# Substitutions in a minibinder against a FeoA-like protein

The starting design was a 76-residue minibinder that laid its fourth strand alongside a strand of its target, a ferrous iron transporter FeoA-like domain-containing protein from Acidobacteriota. All structures and changes in binding described here came from computation, not experiment.

Target: MIDHAAIAAPTRAAKTSGPAPIRLSSLRAGAVVRFRGTELDPASCDLLRALGLTRECQLTLCKAGEPCIVQVRSTRIGLSGKVADGILVVPYAHEG

Starting design: MTYAKAFSDIRENLENGEEPKGRTEDFKELGWELLKQIKRPKLRVFKFRSKKGTILELEFRKIDGRWELVSLFFNN

A model of the two together, with the target as the first chain:
């Protein structure tokens, strides 16, 4: 996260807690992000949450494209491009 | 039956290293159709389709005596 207190109005709304959510499908392999939410049907949302994709859960993008492959803890999750388009994440920011 | 309950039961099985037994009935009650089920000594695969045509495939493997979810696939 790029944040500087001297900037009163950054071009993006990242002031309070970091960058705006982005779609999982827009990431490149190697990206480390945190799960923020979904734009999928409720059943898919509940499934992902029940399987460990909860708020603040760290995801690592193993493979971009189709299939999109992410790792959550010890589990690799393969997603179609359409599903990845419906998953919202925020970039993982290093502290300090 | 709710989705939260169905998935909580799966997570509980995995937290205990147990086989995810009985979960097909939960999804059927929620309106999903079981398309395929594979059952082998160290492998369980469940493939479902929702009424909207969403495909969900869960792959569990037994590793070092514990069942784990090693792959999940969503396809719209």
């Amino acid at each position: 996260m790029i944040d500087h207190a001297a900037i009163a109005a950054p071009t993006r709304a990242a002031k309070t807690s970091g960058p705006a959510p982005i779609r999982l499908s827009s990431l490149r392999a190697g990206a480390v992000v945190r799960f923020r939410g979904t734009e999928l049907d409720p059943a898919s949302c509940d499934l992902l949450r029940a399987l460990g994709l909860t708020r603040e859960c760290q995801l690592t993008l193993c493979k971009a494209g189709e299939p999109c492959i992410v790792q959550v803890r010890s589990t690799r999750i393969g997603l179609s491009g359409k599903v990845a388009d419906g998953i919202l994440v925020v970039p993982y920011a290093h502290e300090g | 039956m709710t989705y939260a309950k169905a998935f909580s039961d799966i997570r509980e099985n995995l937290e205990n290293g147990e086989e995810p037994k009985g979960r097909t009935e939960d999804f059927k009650e929620l309106g999903w159709e079981l398309l395929k089920q594979i059952k082998r000594p160290k492998l369980r695969v469940f493939k479902f389709r929702s009424k909207k045509g969403t495909i969900l495939e869960l792959e569990f493997r037994k590793i070092d005596g514990r069942w784990e979810l090693v792959s999940l696939f969503f396809n719209n």

Binder Leu72 and Phe74 paired through their backbones with target Gly78 and Ser80, while their side chains met a hydrophobic patch formed by target Leu47, Leu48, Leu51, Ile77, Leu79 and Val83. From the binder's first helix, Tyr3, Phe7 and Arg11 reached the target helix between Ala43 and Ala50.

1. The first design put alanine in place of Leu72, which had rested against target Leu51 and Ile77. The substitution was computed to be strongly favorable, and this became the working design. Alanine kept the Leu51 contact and paired with the backbone of target Arg76 as well as Gly78, probably because a smaller side chain let the strands settle together.

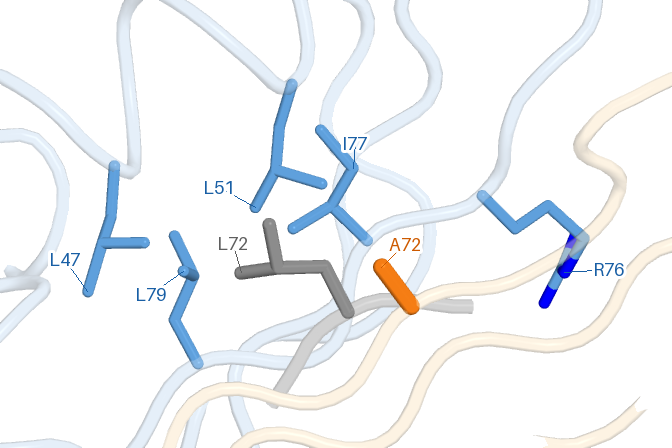
Alanine (orange) in place of Leu72 (gray), with target residues including Leu51, Arg76 and Ile77 in blue. In every panel, a dashed line is a polar contact in that particular model; some don't hold up in repeat predictions, and the text doesn't count them.

2. Next came tyrosine in place of Phe27, which touched target Leu47, and phenylalanine in place of Leu56, which grazed target Leu47 and Leu51. The pair was computed to be unfavorable. Phe56 reached target Ser44 and Leu47, but Tyr27 found no lasting partner; either the hydroxyl or the added bulk may have been responsible.

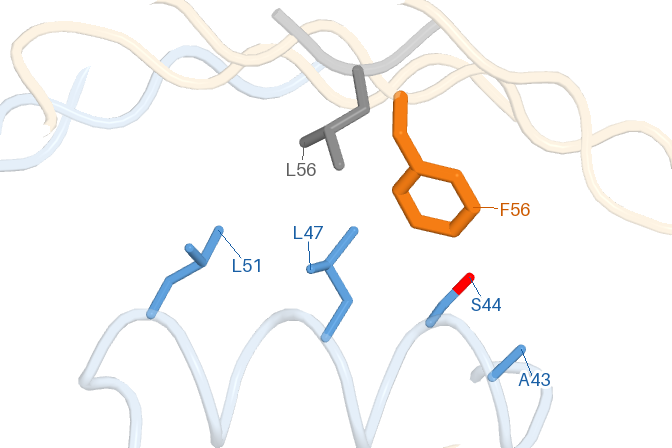
Phenylalanine in place of Leu56, near target Ser44, Leu47 and Leu51.

3. This design had glutamate in place of Ala72, whose methyl group met target Leu51. It was computed to be strongly unfavorable. No reliable binding arrangement emerged, plausibly because a long, charged side chain could not fit that tight, nonpolar space.

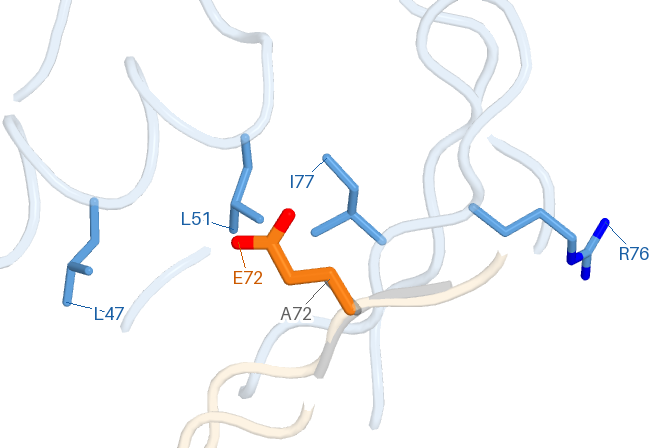
Glutamate in place of Ala72, beside target Leu51 and Ile77.

4. Histidine went in place of Asn75, which lay against target Ser80. The computed effect was neutral, and asparagine stayed. Histidine touched the same serine and apparently added little.

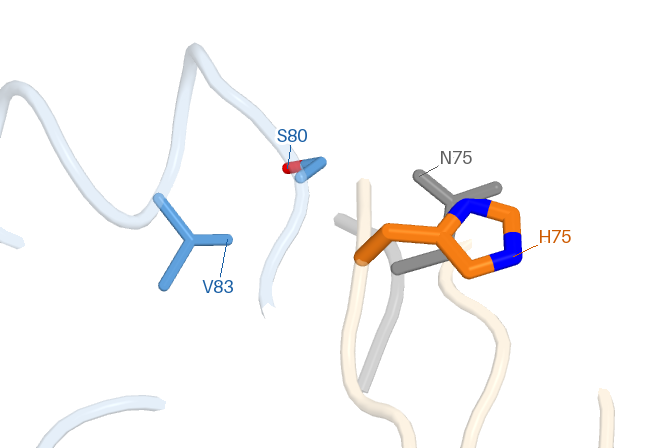
Histidine in place of Asn75, with target Ser80 and Val83.

5. Glutamine in place of Val70, a backbone partner of target Arg76, came with valine in place of Phe74, which covered much of the hydrophobic patch. Predicted binding hardly moved, and neither was kept. Val74 lost target Ser44 and Leu48 but retained Leu47, Leu79 and Val83, which, with the strand pairing intact, may have sufficed.

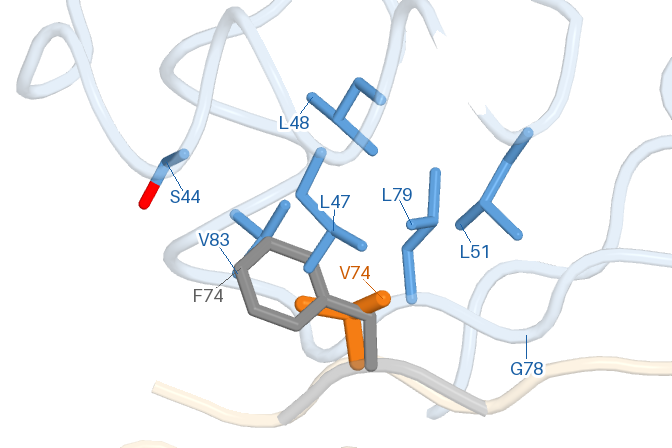
Valine in place of Phe74, among target Leu47, Leu48, Leu79 and Val83.

6. Asparagine was tried in place of Leu69, which leaned on target Thr75 and hydrogen-bonded to it through the backbone. This was computed to be neutral and was not adopted. The packing disappeared while the bond survived, suggesting that the packing mattered little.

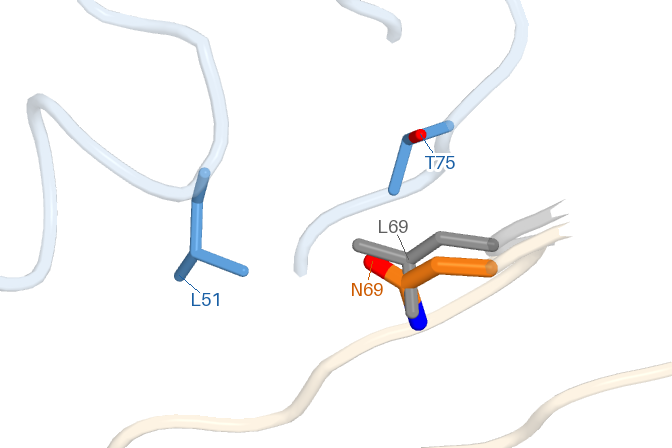
Asparagine in place of Leu69, near target Leu51 and Thr75.

7. Lysine went in place of Ala72, beside target Leu51, and histidine in place of Asn76, which only brushed target Ser80, Lys82 and nearby residues. Together they were computed to be highly unfavorable. The binder could not be placed reliably; as with glutamate, size and charge at position 72 were likely causes, though histidine may have contributed.

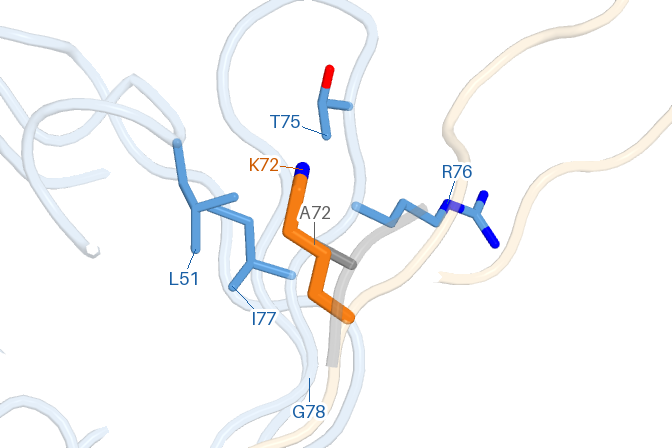
Lysine in place of Ala72, with target Leu51, Arg76 and Ile77.

8. Isoleucine in place of Asn75 altered a contact with target Ser80. It was computed to be favorable and entered the working design. Isoleucine touched target Leu79 as well as Ser80, and its branched side chain, well suited to strands, may have steadied the paired edge.

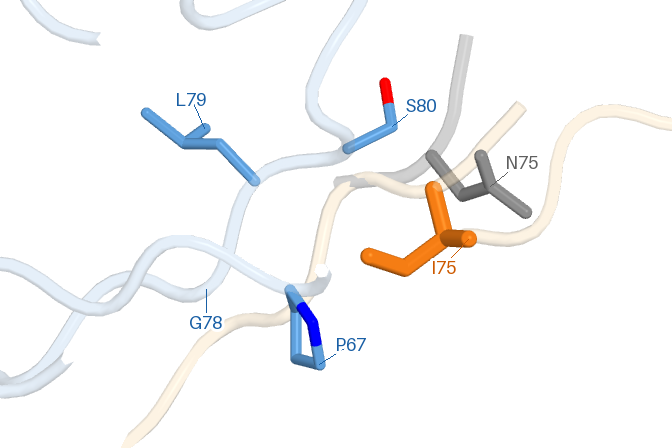
Isoleucine in place of Asn75, beside target Leu79 and Ser80.

9. Then came tryptophan in place of Leu56, which now rested on target Leu47. The result was computed to be strongly unfavorable. The ring reached target Ser44, Leu47, Leu48 and Leu51, but the binder shifted and its Phe7 left target Ala50 and Leu51. The extra bulk seemingly gained contacts at the expense of overall fit.

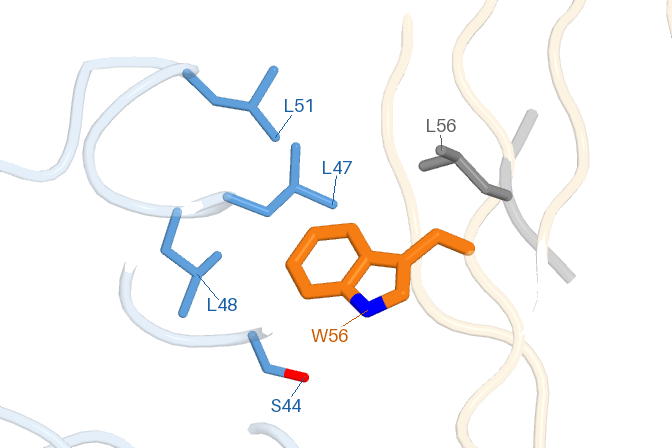
Tryptophan in place of Leu56, with target Ser44, Leu47, Leu48 and Leu51.

10. Glutamate in place of Leu56 changed the same contact with target Leu47. This was computed to be very unfavorable. It gave no dependable complex, probably because burying a charge against leucine is costly.

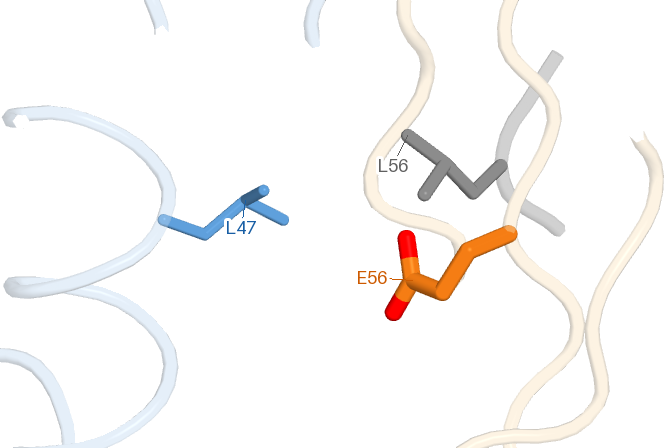
Glutamate in place of Leu56, near target Leu47.

11. This design combined serine in place of Phe7 with leucines in place of Phe73 and Phe74. The first ring had touched target Leu47, Ala50 and Leu51, the second target Ile69 and Gly78, and the third the hydrophobic patch. The set was computed to be strongly favorable, and all were carried forward. Ser7 hydrogen-bonded to the backbone of target Asp46 and Ala50, while binder Ala4 and Ile10 gained contacts, suggesting a better-seated helix. Leu73 kept target Gly78, and Leu74 met target Leu48 and Val83. No single substitution could be credited.

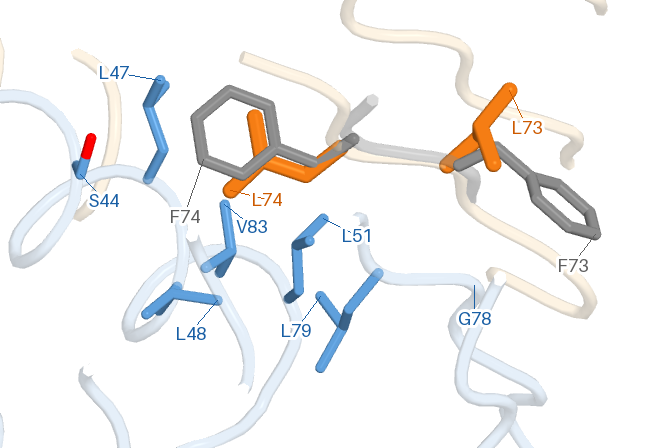
Leucines in place of Phe73 and Phe74, with target Leu48, Gly78 and Val83.

12. Phenylalanine returned in place of Ser7, the partner of target Asp46 and Ala50. With it came alanine in place of Thr54, which had no stable contact, and threonine in place of Val70, opposite target Arg76. The combination was computed to be about neutral, so the working design stood. Phe7 regained its hydrophobic contacts, Thr70 kept the pairing and Ala54 stayed unengaged. Packing, and a new bond from binder Ser71 to target Arg76, perhaps offset the helix's lost hydrogen bonds.

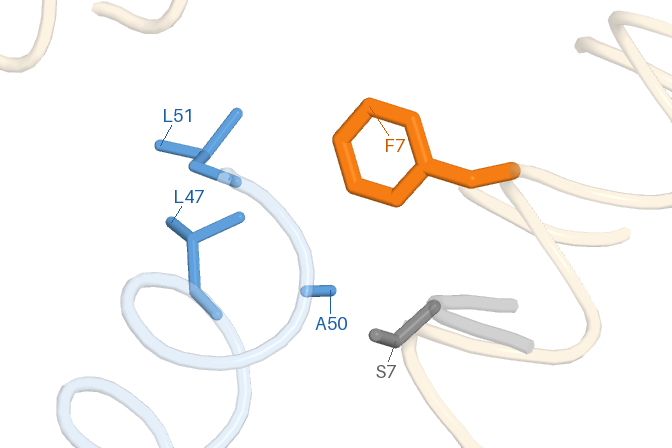
Phenylalanine in place of Ser7, overlaid near target Leu47, Ala50 and Leu51.

13. Phenylalanine went in place of Tyr3, which touched target Ala43, Asp46 and Leu47, and alanine in place of Asn76, which now bonded to target Ser80 and touched Val83. These were computed to be strongly unfavorable. Phe3 kept only Leu47, Ala76 kept only a backbone bond to Ser80, and binder Ala4 and Ser7 lost hydrogen bonds. Removing either polar group may have loosened the fit.

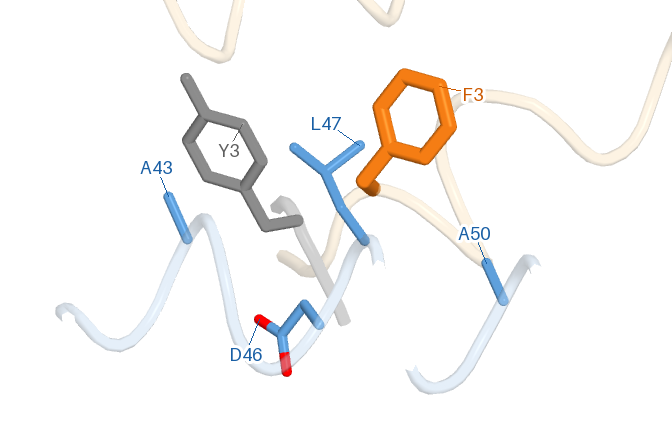
Phenylalanine in place of Tyr3, beside target Ala43, Asp46 and Leu47.

14. Glutamine in place of Ala4, phenylalanine in place of Ile10 and alanine in place of Leu74 changed contacts with target Asp46, Ala50, and Leu48 and Val83, respectively. The design was computed to be highly unfavorable. No trustworthy placement was found; crowding at the helix or an underfilled hydrophobic patch could have been responsible.

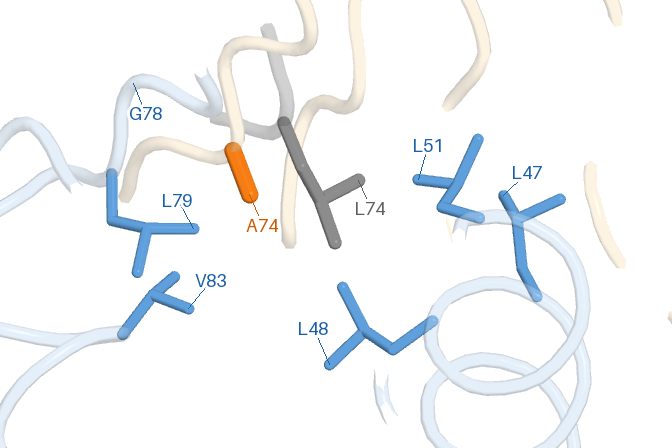
Alanine in place of Leu74, among target Leu48, Leu79 and Val83.

15. Glutamate went in place of Ile75 and serine in place of Asn76, both partners of target Ser80. The pair was computed to be unfavorable. Glu75 still touched Ser80, but Ser76 lost the hydrogen bonds to it. That loss, or glutamate's weaker preference for strands, may explain the decline.

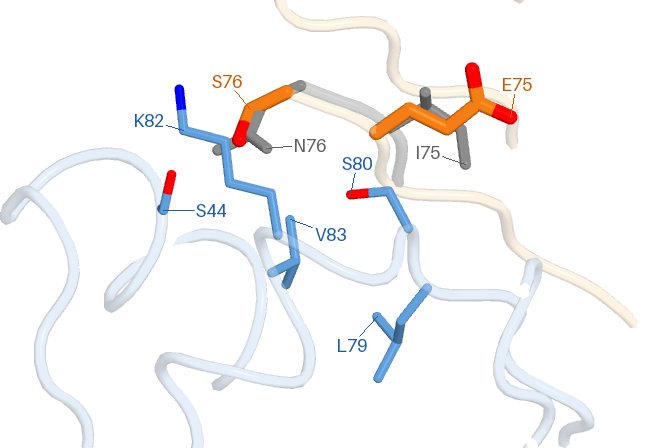
Glutamate in place of Ile75 and serine in place of Asn76, near target Ser80, Lys82 and Val83.

16. Aspartate in place of Ser71, which skimmed target Thr75 and Arg76, accompanied phenylalanine in place of Leu74, which touched target Leu48 and Val83. Computed to be favorable, this became the working design. Asp71 formed a salt bridge with Arg76, and Phe74 added target Ser44, Leu47 and Leu79. Charge pairing, fuller packing or both may have helped.

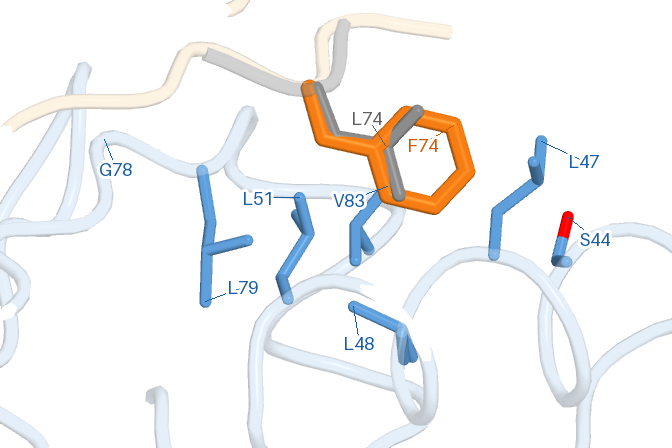
Phenylalanine in place of Leu74, with target Ser44, Leu47, Leu48, Leu79 and Val83.

17. Proline was put in place of Phe74, which covered the patch and paired with target Gly78 and Ser80. The substitution was computed to be strongly unfavorable. No credible complex resulted, presumably because proline lacks both the amide hydrogen needed for pairing and the reach of the aromatic ring.

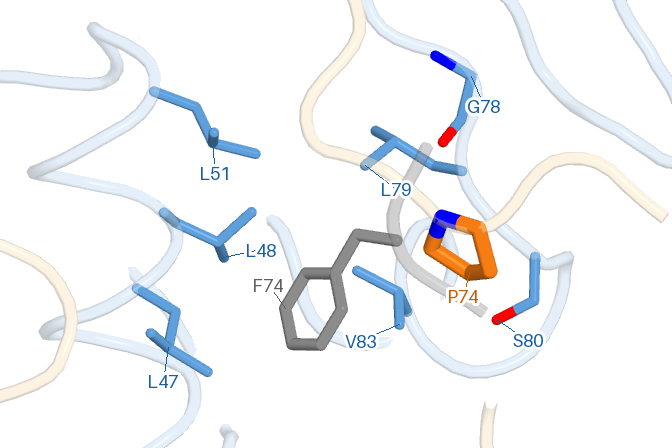
Proline in place of Phe74, near target Gly78, Leu79 and Ser80.

Design 16 was the best overall, with predicted binding far better than the start. It carried Ser7, Asp71, Ala72, Leu73 and Ile75, with the original Phe74 restored.

Final design: MTYAKASSDIRENLENGEEPKGRTEDFKELGWELLKQIKRPKLRVFKFRSKKGTILELEFRKIDGRWELVDALFIN

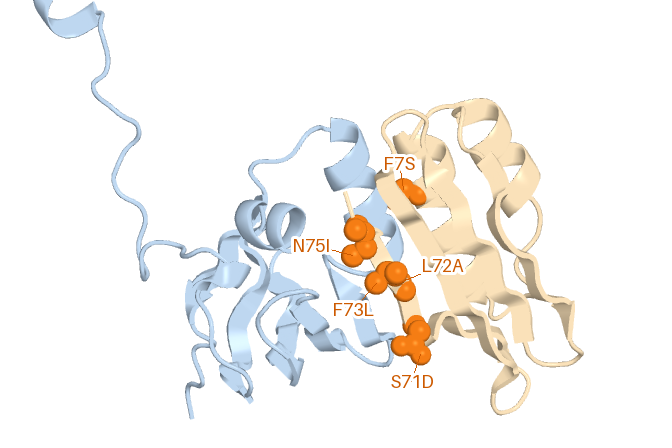
The final complex, with the target pale blue, the binder pale orange and side chains that differ from the start as orange spheres.

The predictions favored a binder strand paired with target Arg76, Gly78 and Ser80. Along that strand they favored a small alanine at 72, a hydrophobic residue such as phenylalanine or leucine at 74, and isoleucine at 75. Binder Asp71 facing target Arg76, and binder Tyr3 and Asn76 at the margins, were supported only by combined substitutions. Against the target helix, binder position 7 appeared to accept either a hydrogen-bonding serine or a phenylalanine, while 56 did best as leucine. The changes to avoid were long or charged side chains at 72, large rings or an acid at 56, and proline at 74.